Engineer: The target is a TIGR02450 family Trp-rich protein from Gammaproteobacteria, and the site spans strands, loops and a short stretch of helix. The binder is an antibody Fv.

Target sequence: MRKLNPEKLYHSKWTAAVVQNKQKHFLVTRLIRDDQDNIVACEIEAVINRKSRQIDWRELCDPTCWEQGWQ

Starting design: VH: EVQLQESGAELVRPGTSVKMSCKAAGYTFTSSFIGWVKQRPGHGLEWIGDIDLADGDANYNEKFKGKATLTADTSSSTAYMQLSSLTSEDSALYYCARRKGLMGLYYEYWGQGTLVTVSA VL: DIVMTQSPASLSASVGETVTITCRASENIRNKVTWYQQKQGKSPQLLVYNANILYEGVPSRFSGSGSGTQFSLKINSLQPEDFGSYYCQHNYRLGLTFGTGTKLEIK

How do they meet?

Analyst: Every structure, gain, loss and neutral result here is computed rather than measured. Numbering is sequential along each chain; HC and LC mark the binder's heavy and light chains, and unprefixed residues are the target's.

CDR-H1 lies along the target strand around Gln54, while aspartates in CDR-H2 pair with Lys51 and Arg53. In CDR-H3, HC Leu102 nestles among Phe26, Arg53, Ile55 and Trp66, and HC Arg99 hydrogen-bonds to Gln20. The light chain reaches Asp62 and Thr64.

Engineer: What happens with HC Met103Lys/Gly104Ala and LC Lys32Val/Val33Leu together?

Analyst: That candidate ranks far lower than the start. Originally, HC Met103 rests against Ala16, Cys65 and Trp66, and LC Lys32 hydrogen-bonds to Thr64; the other two positions make no lasting contact. The variant cannot be placed reliably on the target. Putting a charge into a nonpolar patch could be costly, but no mutation can be singled out.

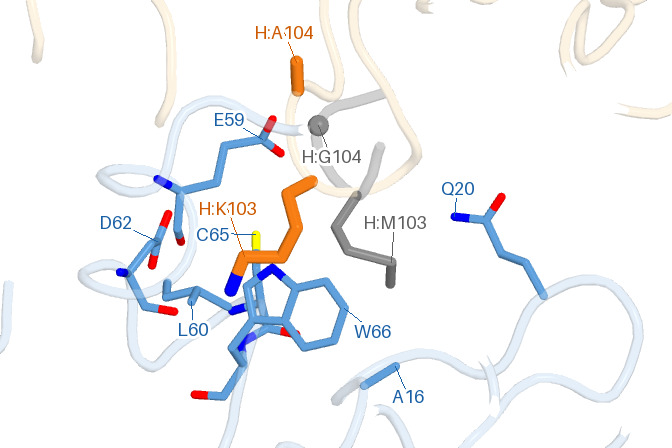
HC Met103Lys/Gly104Ala overlaid on the earlier pose, with old side chains gray, new ones orange, and target residues including Ala16, Cys65 and Trp66 blue. Here and below, any dashes link polar atoms that lie close in one sampled model; the text follows the consensus of the predictions, so the two can differ.

Engineer: And LC Arg93Gly?

Analyst: It ranks worse than the start. This CDR-L3 arginine only grazes Val18, and the variant's pose is uncertain, so contacts don't explain the loss. Glycine may loosen the loop.

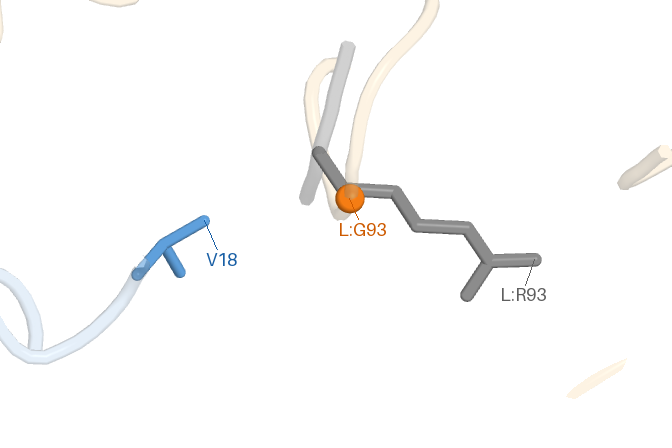
LC Arg93Gly overlaid on the earlier pose, beside target Val18.

Engineer: What about HC Gly104Arg?

Analyst: Predicted binding is improved, making this the current lead. Where glycine has no stable contact, arginine forms a salt bridge with Asp56 and lies against Glu59. Its backbone also hydrogen-bonds to Glu59, as does that of HC Met103. A longer side chain apparently lets CDR-H3 engage this acidic patch.

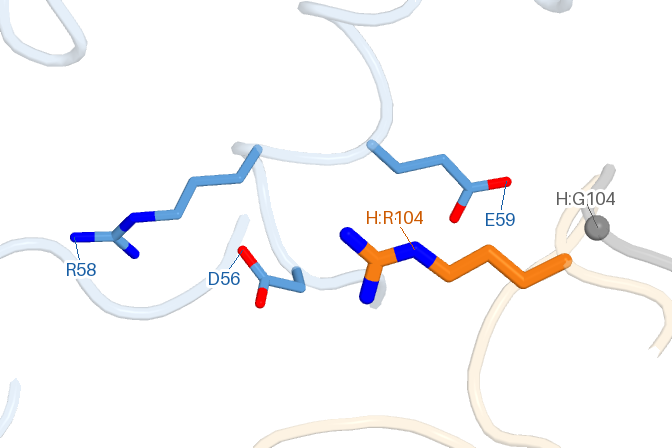
HC Gly104Arg with target Asp56, Arg58 and Glu59.

Engineer: How does HC Ser31Arg fare?

Analyst: It ranks lower than the current lead. The CDR-H1 serine hydrogen-bonds to the backbone of Gln54, including through its own backbone. Arginine merely brushes that region, while HC Phe29 loses Val40 and HC Thr30 loses Gln54 and Ile55. Such close backbone pairing probably needs a small residue.

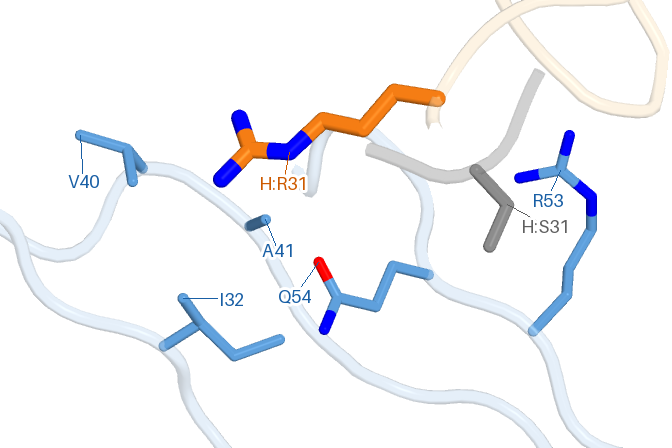
HC Ser31Arg with target Ile32, Val40, Ala41, Arg53 and Gln54.

Engineer: What does HC Leu102Thr do?

Analyst: It is predicted to be severely damaging. Leucine fits against Phe26, Arg53 and Trp66, but threonine keeps only Arg53. Backbone hydrogen bonds to Glu59 disappear both here and at HC Arg104. Threonine seems too short and polar to cover the aromatic patch.

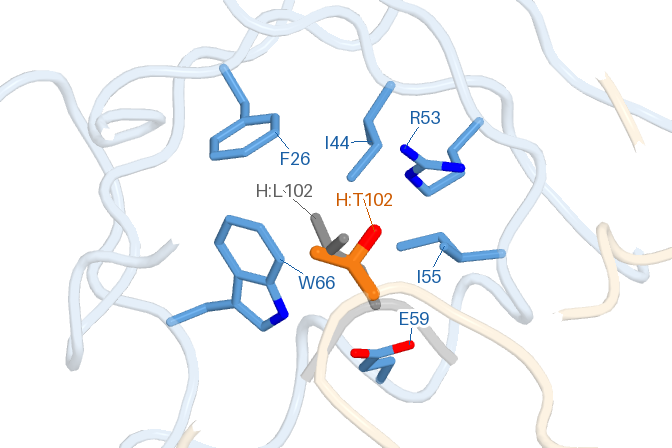
HC Leu102Thr with target Phe26, Arg53, Glu59 and Trp66.

Engineer: And HC Arg104His?

Analyst: This candidate ranks higher and becomes the current lead. Histidine stays against Glu59 but gives up the backbone hydrogen bond and the Asp56 salt bridge. HC Leu105 gains contact with Val18, while HC Phe29 and HC Thr30 lose some packing. These exchanges don't clearly explain the gain, though they suggest the salt bridge is dispensable.

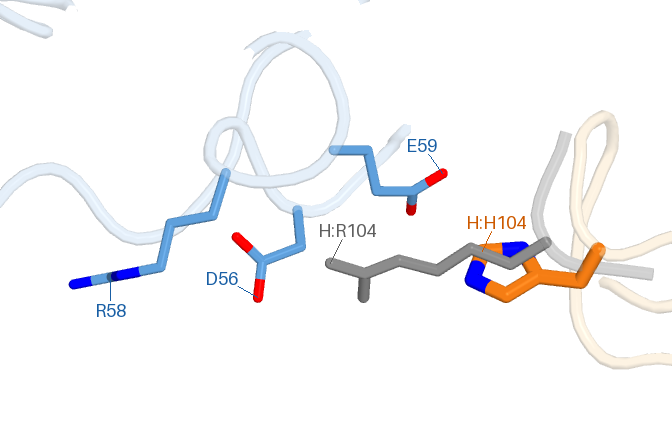
HC Arg104His with target Asp56, Arg58 and Glu59.

Engineer: What about HC Asp55Gln/Ala58Leu/Leu105Val with LC Arg30Tyr?

Analyst: Predicted binding is sharply reduced. In CDR-H2, HC Gln55 trades a salt bridge with Lys51 for packing against Lys51 and Arg53 and a hydrogen bond to the Ser52 backbone. HC Leu58 loses alanine's faint touch on Asn21, HC Val105 only skims Val18, and LC Tyr30 loses arginine's contact with Thr64. Weaker charge pairing and looser packing may both contribute, but their effects cannot be separated.

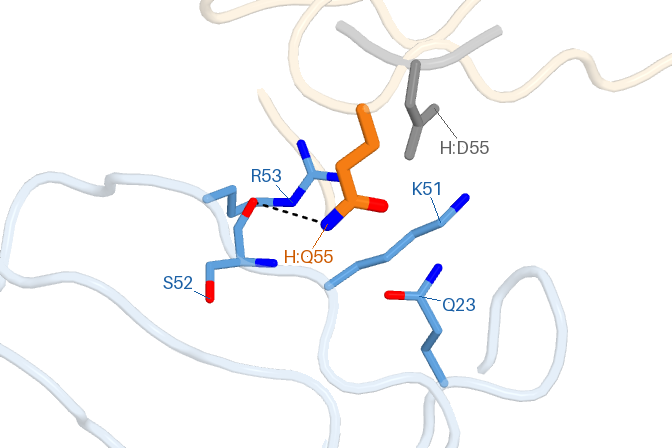
HC Asp55Gln with target Gln23, Lys51, Ser52 and Arg53.

Engineer: How about HC Leu102Tyr?

Analyst: It is predicted to be tolerated, ranking about level, so the current lead stays. Tyrosine preserves leucine's contacts with Phe26, Arg53 and Trp66, adding packing against Gln20 and a backbone hydrogen bond to Glu59. Elsewhere, HC Thr30 and HC Met103 gain contacts while HC Phe33 loses Arg53. The patch seems to accept either bulky, largely hydrophobic residue.

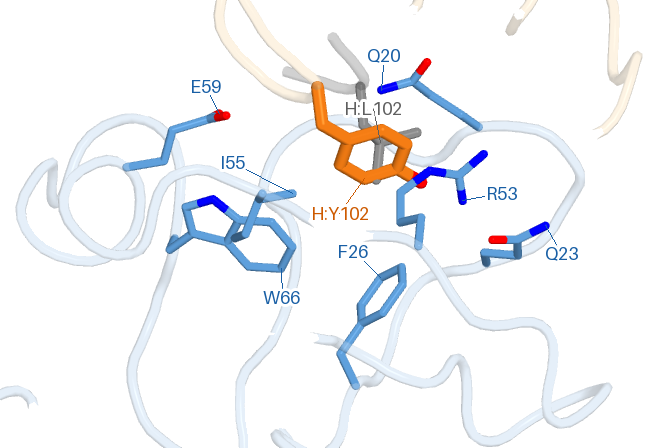
HC Leu102Tyr with target Gln20, Phe26, Arg53, Glu59 and Trp66.

Engineer: And HC Asp52Glu/Leu102Tyr/His104Arg with LC Asn31Asp?

Analyst: The combination is expected to enhance affinity, and all four mutations enter the current lead. HC Glu52 keeps aspartate's salt bridge to Arg53 and, being longer, also lies against it. HC Tyr102 again covers the aromatic patch, and HC Arg104 recovers the Asp56 salt bridge. LC Asp31 loses a marginal contact with Thr64.

CDR-H1 regains packing against Val40, Gln54 and Ile55, although HC Asp55 loses its Lys51 salt bridge and HC Leu105 leaves Val18. Tyrosine alone is neutral, and arginine earlier ranks below histidine, so the credit belongs to the set.

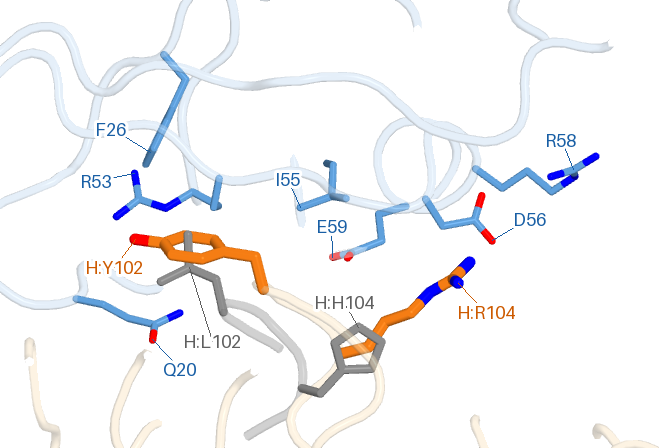
HC Leu102Tyr/His104Arg with target Gln20, Phe26, Arg53, Asp56 and Glu59.

Engineer: What comes of HC Tyr102Thr?

Analyst: It ranks far worse. Threonine touches Arg53 and hydrogen-bonds to Glu59, but abandons tyrosine's packing against Gln20, Phe26 and Trp66. HC Asn59 and HC Arg99 also lose their hydrogen bonds to Gln20. New salt bridges from CDR-H2 to Lys51 don't compensate, again suggesting that bulk matters here.

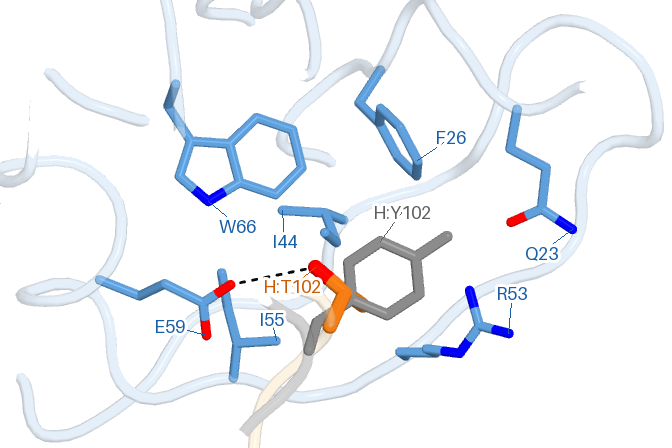
HC Tyr102Thr with target Phe26, Arg53, Glu59 and Trp66.

Engineer: And HC Leu105Trp?

Analyst: Predicted binding is essentially unchanged, and the mutation isn't kept. Leucine just reaches Gln20, whereas the larger tryptophan settles against both Val18 and Gln20. Among other shifts, HC Arg99 loses its hydrogen bond to Gln20, so gains and losses may cancel.

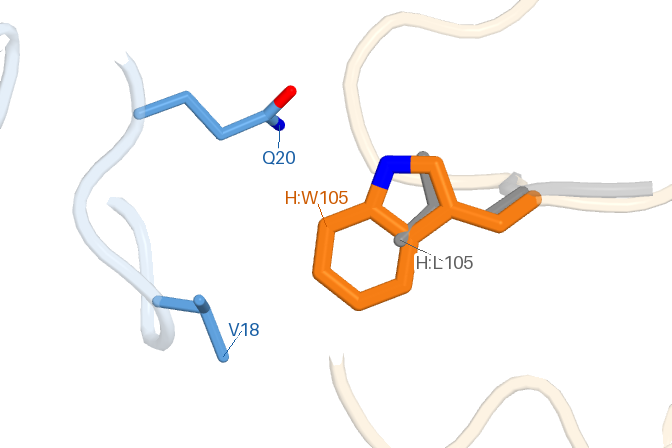
HC Leu105Trp with target Val18 and Gln20.

Engineer: What about HC Phe29Met/Gly101Glu/Tyr102Arg with LC Tyr92Trp?

Analyst: This candidate is expected to reduce affinity greatly. In the current lead, HC Phe29 contacts Asp34 and Val40, HC Tyr102 covers the aromatic patch, and HC Gly101 and LC Tyr92 lightly touch Glu59 and Val18, respectively. No dependable pose emerges for the variant. Glutamate near Glu59 and arginine near Arg53 could each be repelled, but that is conjecture with four simultaneous mutations.

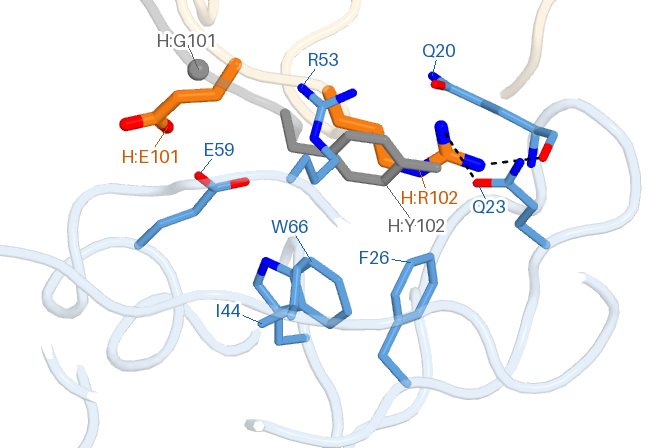
HC Gly101Glu/Tyr102Arg with target Phe26, Arg53, Glu59 and Trp66.

Engineer: How does LC Tyr92Ala fare?

Analyst: It ranks about the same, leaving the current lead in place. Either side chain makes only glancing contact with Val18, which suggests the ring at this CDR-L3 position contributes little.

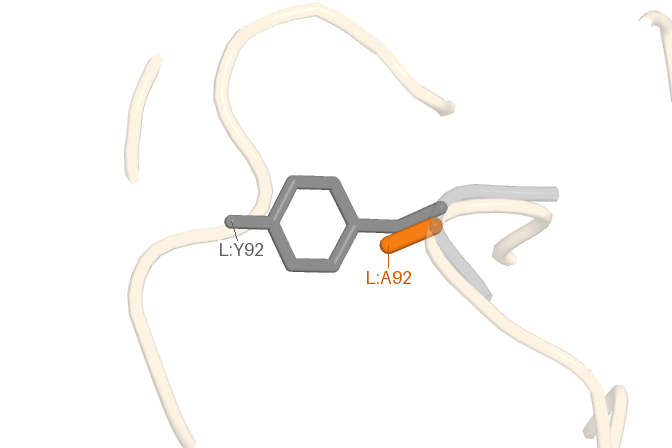
LC Tyr92Ala, with no target residue near enough to draw.

Engineer: What does HC Arg99Tyr do?

Analyst: A large drop in affinity is predicted. Arginine's hydrogen bond to Gln20 goes, tyrosine finds no consistent partner, and the binder shifts. Some contacts form elsewhere, but HC Thr30 and HC Ser31 lose interactions with Gln54, and HC Phe33 leaves Arg53. The flexible arginine may help position the binder in a way a rigid ring cannot.

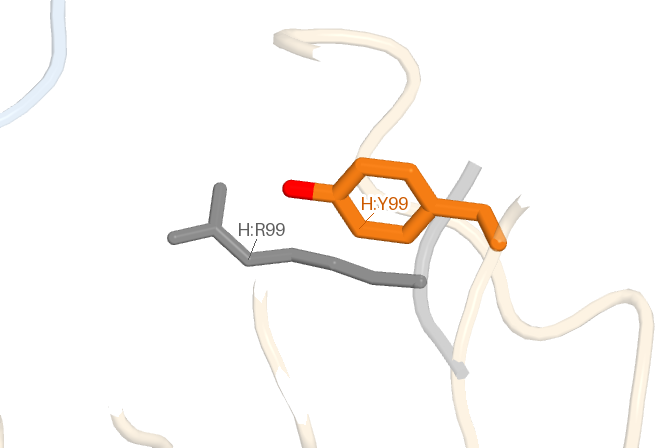
HC Arg99Tyr, with the old binder overlaid on the new pose and no target residue near enough to draw.

Engineer: And HC Tyr102Asp?

Analyst: It ranks far lower. Aspartate touches Ile55 and Glu59 in place of tyrosine's packing against Gln20, Phe26, Arg53 and Trp66. It probably suffers both from leaving the aromatic patch uncovered and from bringing a negative charge close to Glu59.

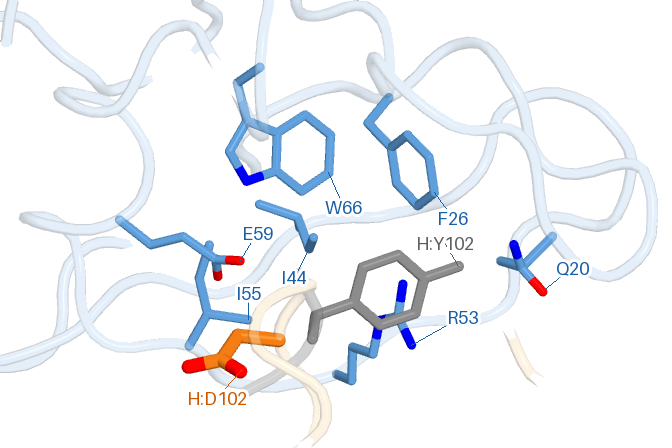
HC Tyr102Asp with target Phe26, Arg53, Ile55, Glu59 and Trp66.

Engineer: Which design ranks best overall?

Analyst: The one carrying HC Asp52Glu/Leu102Tyr/Gly104Arg and LC Asn31Asp. It ranks far above the start, and its interface is predicted with confidence.

Final design: VH: EVQLQESGAELVRPGTSVKMSCKAAGYTFTSSFIGWVKQRPGHGLEWIGDIELADGDANYNEKFKGKATLTADTSSSTAYMQLSSLTSEDSALYYCARRKGYMRLYYEYWGQGTLVTVSA VL: DIVMTQSPASLSASVGETVTITCRASENIRDKVTWYQQKQGKSPQLLVYNANILYEGVPSRFSGSGSGTQFSLKINSLQPEDFGSYYCQHNYRLGLTFGTGTKLEIK

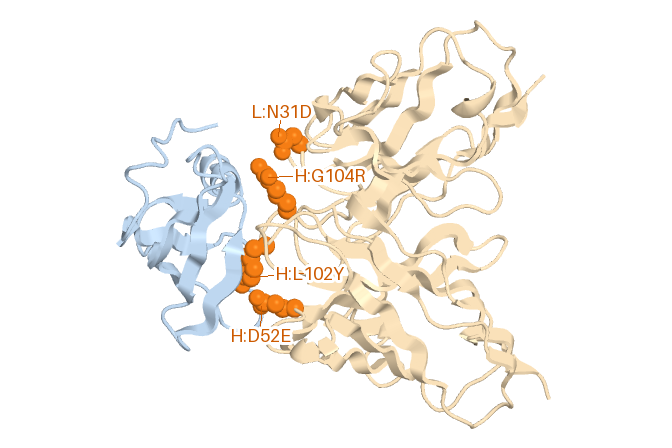
The final complex, with the target pale blue, the binder pale orange, and side chains that differ from the start as orange spheres.

Engineer: So what does this target want from a binder?

Analyst: The predictions most clearly favor a bulky, largely hydrophobic residue at HC position 102, leucine or tyrosine, against Phe26, Arg53 and Trp66. Beside it, the best design retains HC Met103 against Cys65 and Trp66. At HC position 104, they favor arginine or histidine, both of which reach Glu59.

Around that core, they favor a small HC Ser31 for backbone pairing with Gln54, and HC Arg99 for its hydrogen bond to Gln20. Every lead also has acidic residues at HC positions 52, 55 and 57 facing Lys51 and Arg53, and LC Lys32 beside Thr64, although no single mutation tests those. HC position 105 and LC position 92 each tolerate a substantial change in size.

They disfavor short polar or acidic residues at HC position 102, bulky arginine at HC position 31, tyrosine at HC position 99 and glycine at LC position 93.